Q: What are the two sequences?

A: The target, a cupin domain-containing protein from a Chitinophagaceae bacterium: MRYLIVFACFSVTNLFAQSHVSLDTLIPKGAYENISLQPLNSDSNVTSIVIWIKEEVKPHLHATHSEHAYILEGSGRMLLDGKTIDVKAGDLIFMPQGIVHAVKVTSAVPMKVLSIQAPAFDGKDRIAVDVQW

The starting 67-residue minibinder: DKEAQELFQKEIREYLKRMYKEQGLDPKEVEEMEDFSPQQILAFMQYLADNRDENPELTEKLFSLQV

Structure prediction before any mutation:
């Protein structure tokens, strides 16, 4: 009953999405091994989420979306379109639709990332790519 | 792509079927539901983020599929 009500309520209203969020104080809810994720906002044009990464995100591409990733905390090495770059807090990375990317975290603290995807999340965007780097 | 989408849809259905059984409802009603919309998937991810301790392994698996 509780889960049905929560699931249905979130699917029918935009009141779930807040227009103002303080990212500086946002932390993961509970323990996690590699990836934690917090949805922020979504409408028909754009989706925003925060992602915490302890170790890595494996190579993949987005079939239907472009993505901006703004690094809020931490640092790592990133595969992007066949090249490896070092990234750190304060960096903005653009991952065009169809471009392979990945990250290996190098900081002791998790990498915290604001991800903005356009067009909006459609549930079928991510395609894993078997590439070594 | 298609395989990851099917897995996400399957995991949501399996979770809902367990909840239906626990509440004395018929889990076959979940089988008859249409595929979940992107908004429903995002709402489920928000639920998992808020309730990670209840489903830690499922949450880790599904979040890894979305990043």
């Amino acid at each position: 009953m509780r889960y049905l009500i929560v699931f249905a309520c979130f699917s029918v209203t935009n009141l779930f999405a807040q227009s103002h969020v303080s990212l500086d104080t946002l932390i993961p809810k509970g323990a996690y091994e590699n990836i934690s994720l917090q949805p922020l906002n979504s409408d028909s044009n754009v989706t925003s989420i925060v992602i915490w990464i302890k170790e890595e995100v494996k190579p993949h591409l987005h079939a239907t979306h472009s993505e901006h990733a703004y690094i809020l905390e931490g640092s790592g090495r990133m595969l992007l379109d066949g090249k490896t770059i070092d990234v750190k807090a304060g960096d903005l990375i653009f991952m065009p639709q169809g471009i392979v990317h990945a990250v290996k975290v190098t900081s002791a603290v998790p990498m915290k990332v604001l991800s903005i995807q356009a067009p909006a999340f459609d549930g079928k965007d991510r395609i894993a790519v078997d590439v070594q780097w | 792509d298609k395989e990851a989408q099917e897995l996400f849809q399957k995991e949501i259905r399996e979770y809902l079927k367990r909840m239906y059984k626990e509440q004395g409802l018929d889990p076959k009603e979940v089988e008859e539901m249409e595929d979940f919309s992107p908004q429903q998937i995002l709402a489920f991810m928000q639920y998992l983020a808020d309730n990670r301790d209840e489903n830690p392994e499922l949450t880790e698996k599904l979040f890894s599929l979305q990043v």

Q: Where does the binder sit?

A: Helices 3 and 4 supply most contacts, meeting the target around K29 to Q38 and at F121, while the binder's N-terminal end reaches target K124 and R126. All structures and binding effects here are computed estimates that experiments would have to confirm.

Q: What comes of Y47->I with D50->W? In helix 3, Y47 has no lasting contact and D50 forms a salt bridge with target K29.

A: The candidate is predicted to bind more weakly, and has no reliable placement. Tryptophan cannot pair with lysine's charge as aspartate does, a plausible cause, though the changes are not separated.

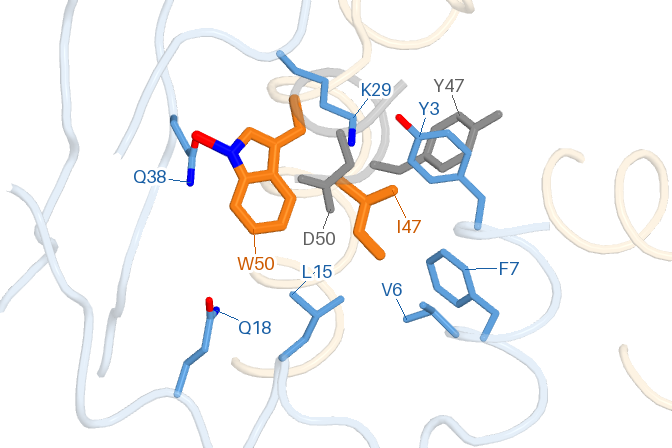
Y47->I and D50->W near target Y3, K29 and Q38, with old side chains gray, new ones orange and target residues blue. These views use one predicted model apiece and draw its polar contacts as dashes; some don't hold up in repeat predictions, and the text doesn't count them.

Q: And E60->R? This helix 4 glutamate hydrogen-bonds to the backbone of target E33, N34 and I35.

A: It underperforms in silico, leaving the pose uncertain. A carboxylate can accept hydrogen bonds from backbone NH groups, a role arginine probably cannot fill.

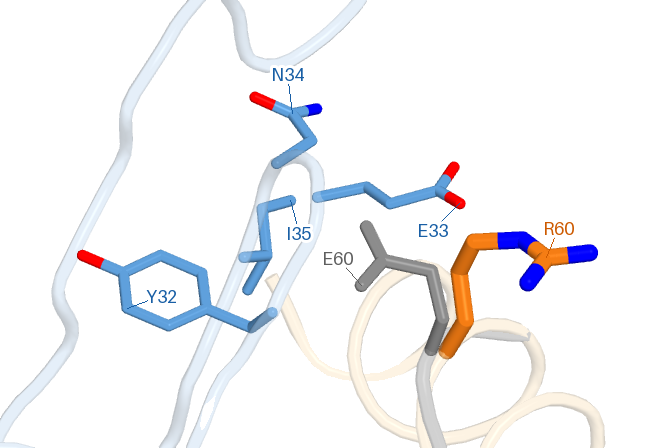
E60->R beside target Y32, E33, N34 and I35.

Q: What about E34->D, at a loop position with no steady hold on the target?

A: Predicted binding is about the same. The shorter acid also finds no partner, and the starting design remains the parent sequence.

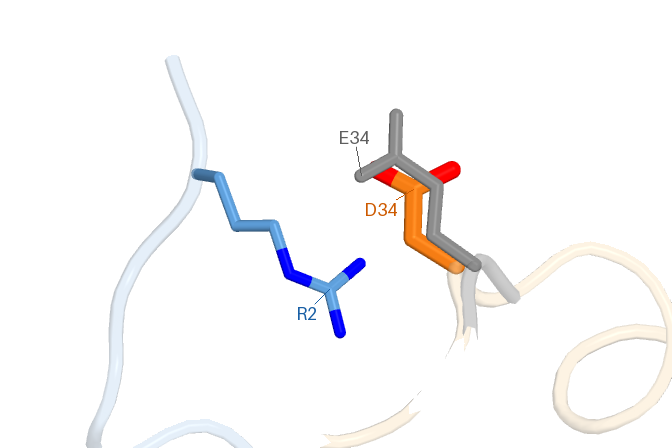
E34->D with target R2.

Q: In helix 3, Q46 hydrogen-bonds to target Q38 and D53 grazes target G30 and A31. How do Q46->Y and D53->F fare?

A: This is expected to be a weaker binder, with no dependable pose. A ring may fit poorly where glutamine made its bond, but either change could be responsible.

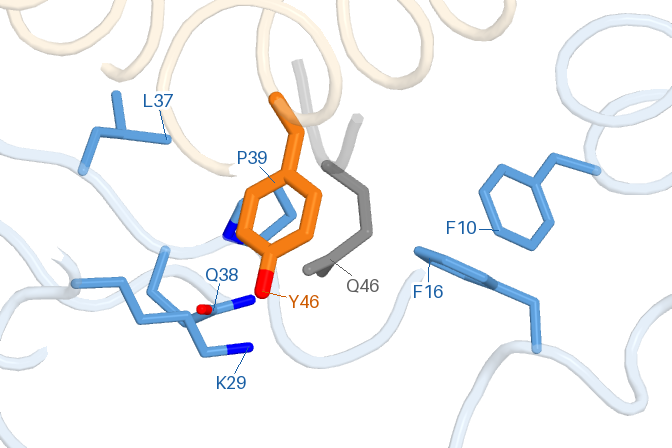
Q46->Y near target F16, Q38 and P39, with the variant overlaid on the earlier pose.

Q: Suppose Q46->W comes with V67->E? The terminal V67 nestles against target I35, I51 and V57.

A: The pair is predicted to bind more weakly, and its position is unresolved. Charge in a hydrophobic patch is likely costly, as may be giving up the bond to target Q38.

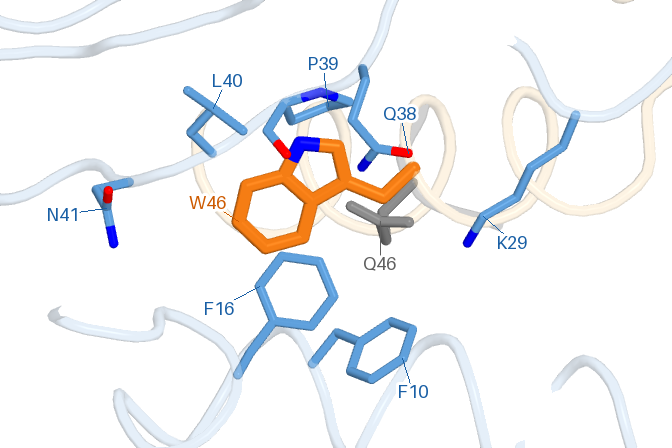
Q46->W near target F16, Q38 and P39, with the variant overlaid on the earlier pose.

Q: What of Y47->M and D53->S, where the old residues make little or no contact?

A: The candidate performs much like the parent sequence in silico. Neither new residue engages the target, suggesting that both positions have some freedom in this pose.

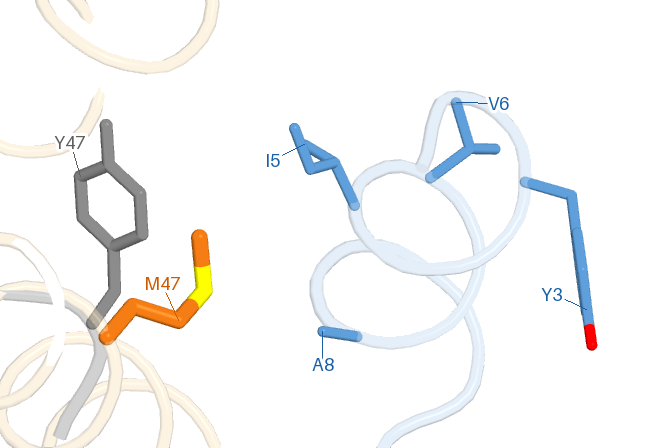
Y47->M near target Y3, I5, V6 and A8.

Q: Helix 1's Q5 rests against target K124, and helix 4's L65 brushes target R126. What do Q5->I and L65->Y do?

A: Expected binding hardly moves, so neither is kept. Y65 lies against target R126 and hydrogen-bonds to it, while I5 nearly loses target K124. The effects might cancel, or both be small.

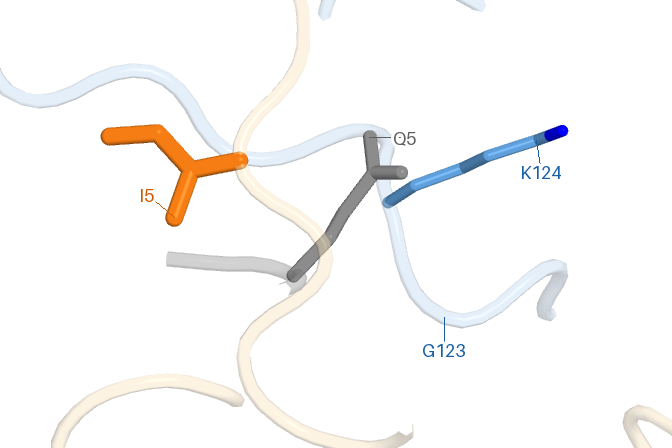
Q5->I beside target G123 and K124.

Q: How about Y15->F with M19->E, two helix 1 positions without stable contacts?

A: This candidate is predicted to bind far more tightly and becomes the parent sequence. E19 forms a salt bridge with target R2, while F15 has no steady partner. The pose shifts, bringing binder Q5 against target I127 and binder Q9 to target D122 and K124. The charge pair may favor this placement, but neither change is isolated.

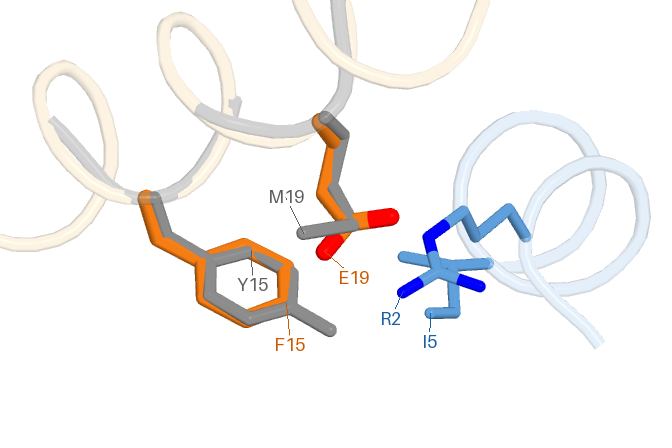
M19->E and Y15->F near target R2 and I5, with the old binder overlaid on the new pose.

Q: Binder R52 in helix 3 bonds to the backbone of target A31 and I35 and leans on target Y32; binder E60 bonds to the backbone of target N34. What follows from R52->Q and E60->A?

A: A far weaker binder is expected. Q52 bonds to target G30 and S36 instead, A60 loses touch, and the pose moves, costing helix 1 contacts. The original side chains probably anchor this loop, though their shares are unknown.

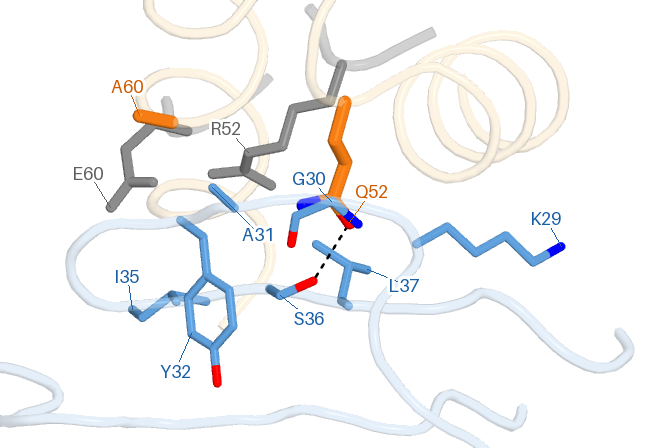
R52->Q and E60->A near target G30, A31, Y32, I35 and S36.

Q: And Q66->A? This helix 4 glutamine lies against target L37, I49 and F121, with a backbone bond to target Q117.

A: It underperforms the parent sequence in silico. Alanine only skims target L37 and I49, the binder shifts, and binder Q5 and Q9 lose hydrogen bonds. In this background, the longer side chain may help hold the pose.

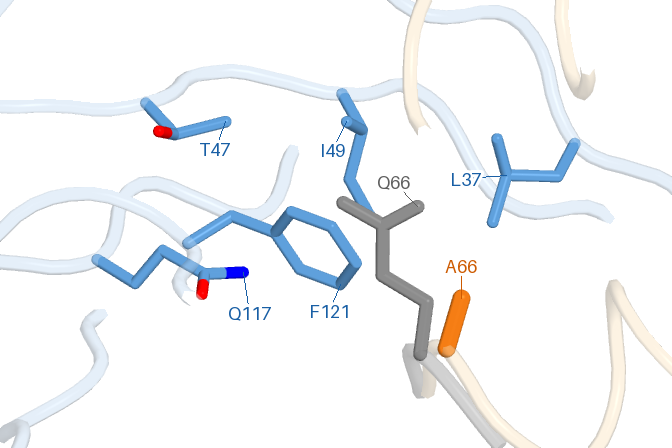
Q66->A among target L37, I49, Q117 and F121.

Q: What happens with E14->K in helix 1 and E34->D in the loop, where neither old residue has a steady contact?

A: Together they are predicted to bind more tightly, and both carry forward. D34 makes a backbone hydrogen bond with target K124, and binder D1 gains a salt bridge to target R126, although some Q5 and Q9 contacts go. K14 finds no partner. Since E34->D alone was neutral earlier, the gain may depend on K14 or on the shifted pose.

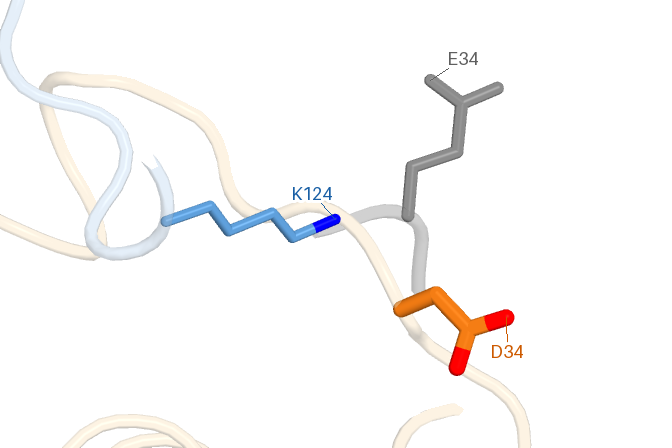
E34->D beside target K124, with the old binder overlaid on the new pose.

Q: In helix 1, Q5 now bonds to the backbone of target K124 and R126, and F8 sits against target F121 and G123. What about Q5->E with F8->L?

A: The candidate underperforms by a wide margin in silico. E5 loses those bonds, L8 scarcely reaches target G123, and the pose shifts, breaking binder D1's salt bridge. Glutamine's hydrogen-bond donor and phenylalanine's broad ring may both matter in this arrangement.

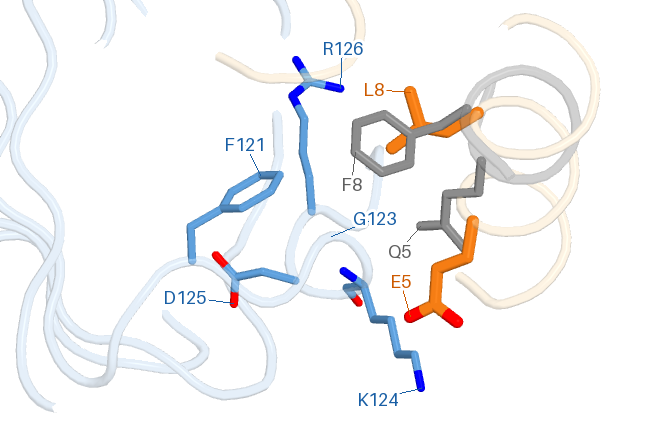
Q5->E and F8->L near target F121, G123, K124 and R126.

Q: Binder Q46 bonds to target Q38 and touches target P39, while loop residue N55 has no lasting contact. How do Q46->H and N55->D do?

A: Much weaker binding is predicted. H46 stays against target P39 but trades the Q38 bond for one to the backbone of target L40. D55 makes no contact, and binder D1 lets go of target R126. Glutamine may suit this spot best, though each of its replacements came with another change.

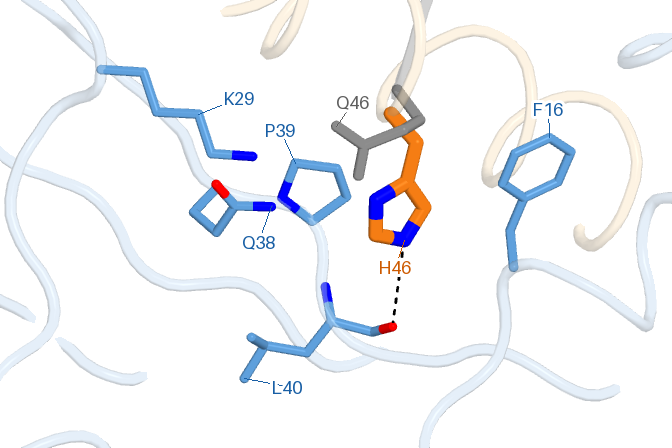
Q46->H near target Q38, P39 and L40.

Q: What does D35->E do, given this loop aspartate's salt bridge with target K124?

A: Predicted binding is essentially level, and D35 stays. The longer glutamate hardly meets the lysine, so that bridge seems to contribute little.

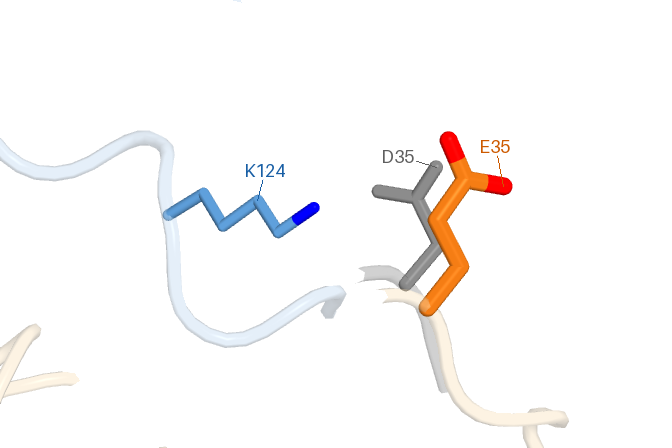
D35->E beside target K124.

Q: And E19->L with Q23->L in helix 1? In the current parent sequence, E19 has no steady contact and Q23 rests on target V6.

A: This is expected to be a much weaker binder. L19 grazes target C9, L23 meets target A8, and binder Q46 loses target P39. Leucine side chains cannot hydrogen-bond, which may matter beside the target's N-terminal stretch, but the contacts do not explain so large a drop.

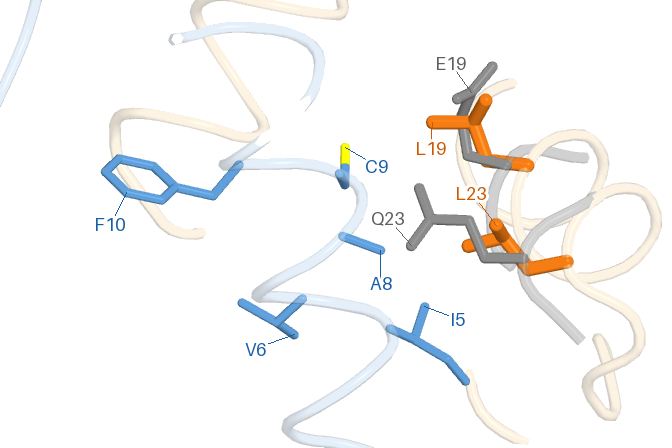
Q23->L and E19->L near target V6, A8 and C9.

Q: What about Q66->A on this parent sequence? Q66 touches target L37, I49 and F121, and bonds to target Q117 through both backbone and side chain.

A: Here it outperforms in silico and is kept. A66 retains the backbone bond and the contact with target F121. Elsewhere, binder E19 and Q23 gain hydrogen bonds to the target backbone, at Y3 and L4 between them. The same change underperformed before E14->K and E34->D, so its effect depends on background; perhaps the smaller residue now lets the binder settle differently.

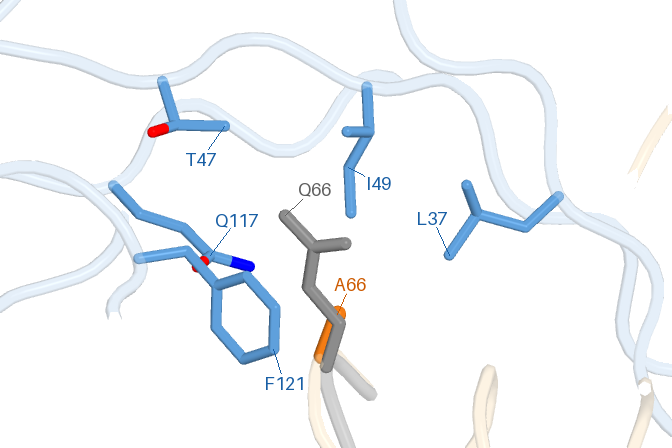
Q66->A among target L37, I49, Q117 and F121.

Q: Which design comes out best overall?

A: That last candidate, carrying E14->K, Y15->F, M19->E, E34->D and Q66->A. It is predicted to bind far more tightly than the start, with a confidently modelled interface.

Its sequence: DKEAQELFQKEIRKFLKREYKEQGLDPKEVEEMDDFSPQQILAFMQYLADNRDENPELTEKLFSLAV

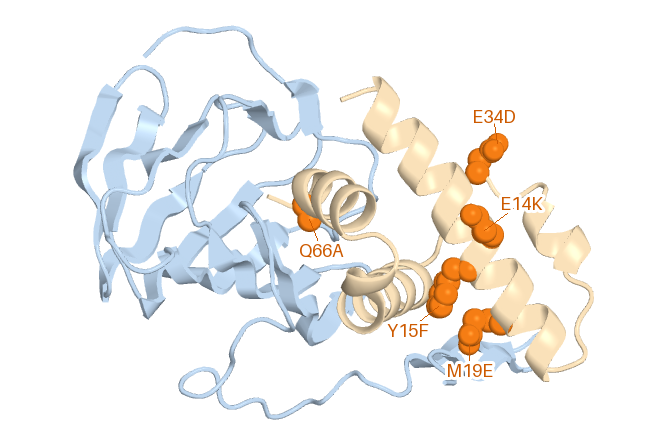
The whole final complex, with the target pale blue, the binder pale orange and side chains that differ from the start as orange spheres.

Q: What does this target want from a binder?

A: The predictions favor polar side chains that bond to its backbone: binder E60 at target E33 to I35, R52 at target A31, Q5 at target K124 and R126, and E19 and Q23 along the target's N-terminal strand. They also favor glutamine at binder position 46 for target Q38, and acids at binder positions 1 and 50 for target R126 and K29.

Nonpolar contacts complete the modelled interface. Binder F8, I41 and M45 gather around target F121, F63 meets target L37, and V67 lies against target I35, I51 and V57. Alanine is favored at binder position 66 only in the later background.

The predictions argue against arginine at binder position 60. Less certainly, because the changes came in pairs, they disfavor rings at 46 or 50, leucines at 19 and 23, trimming F8 or R52, and an acid at 5 or 67.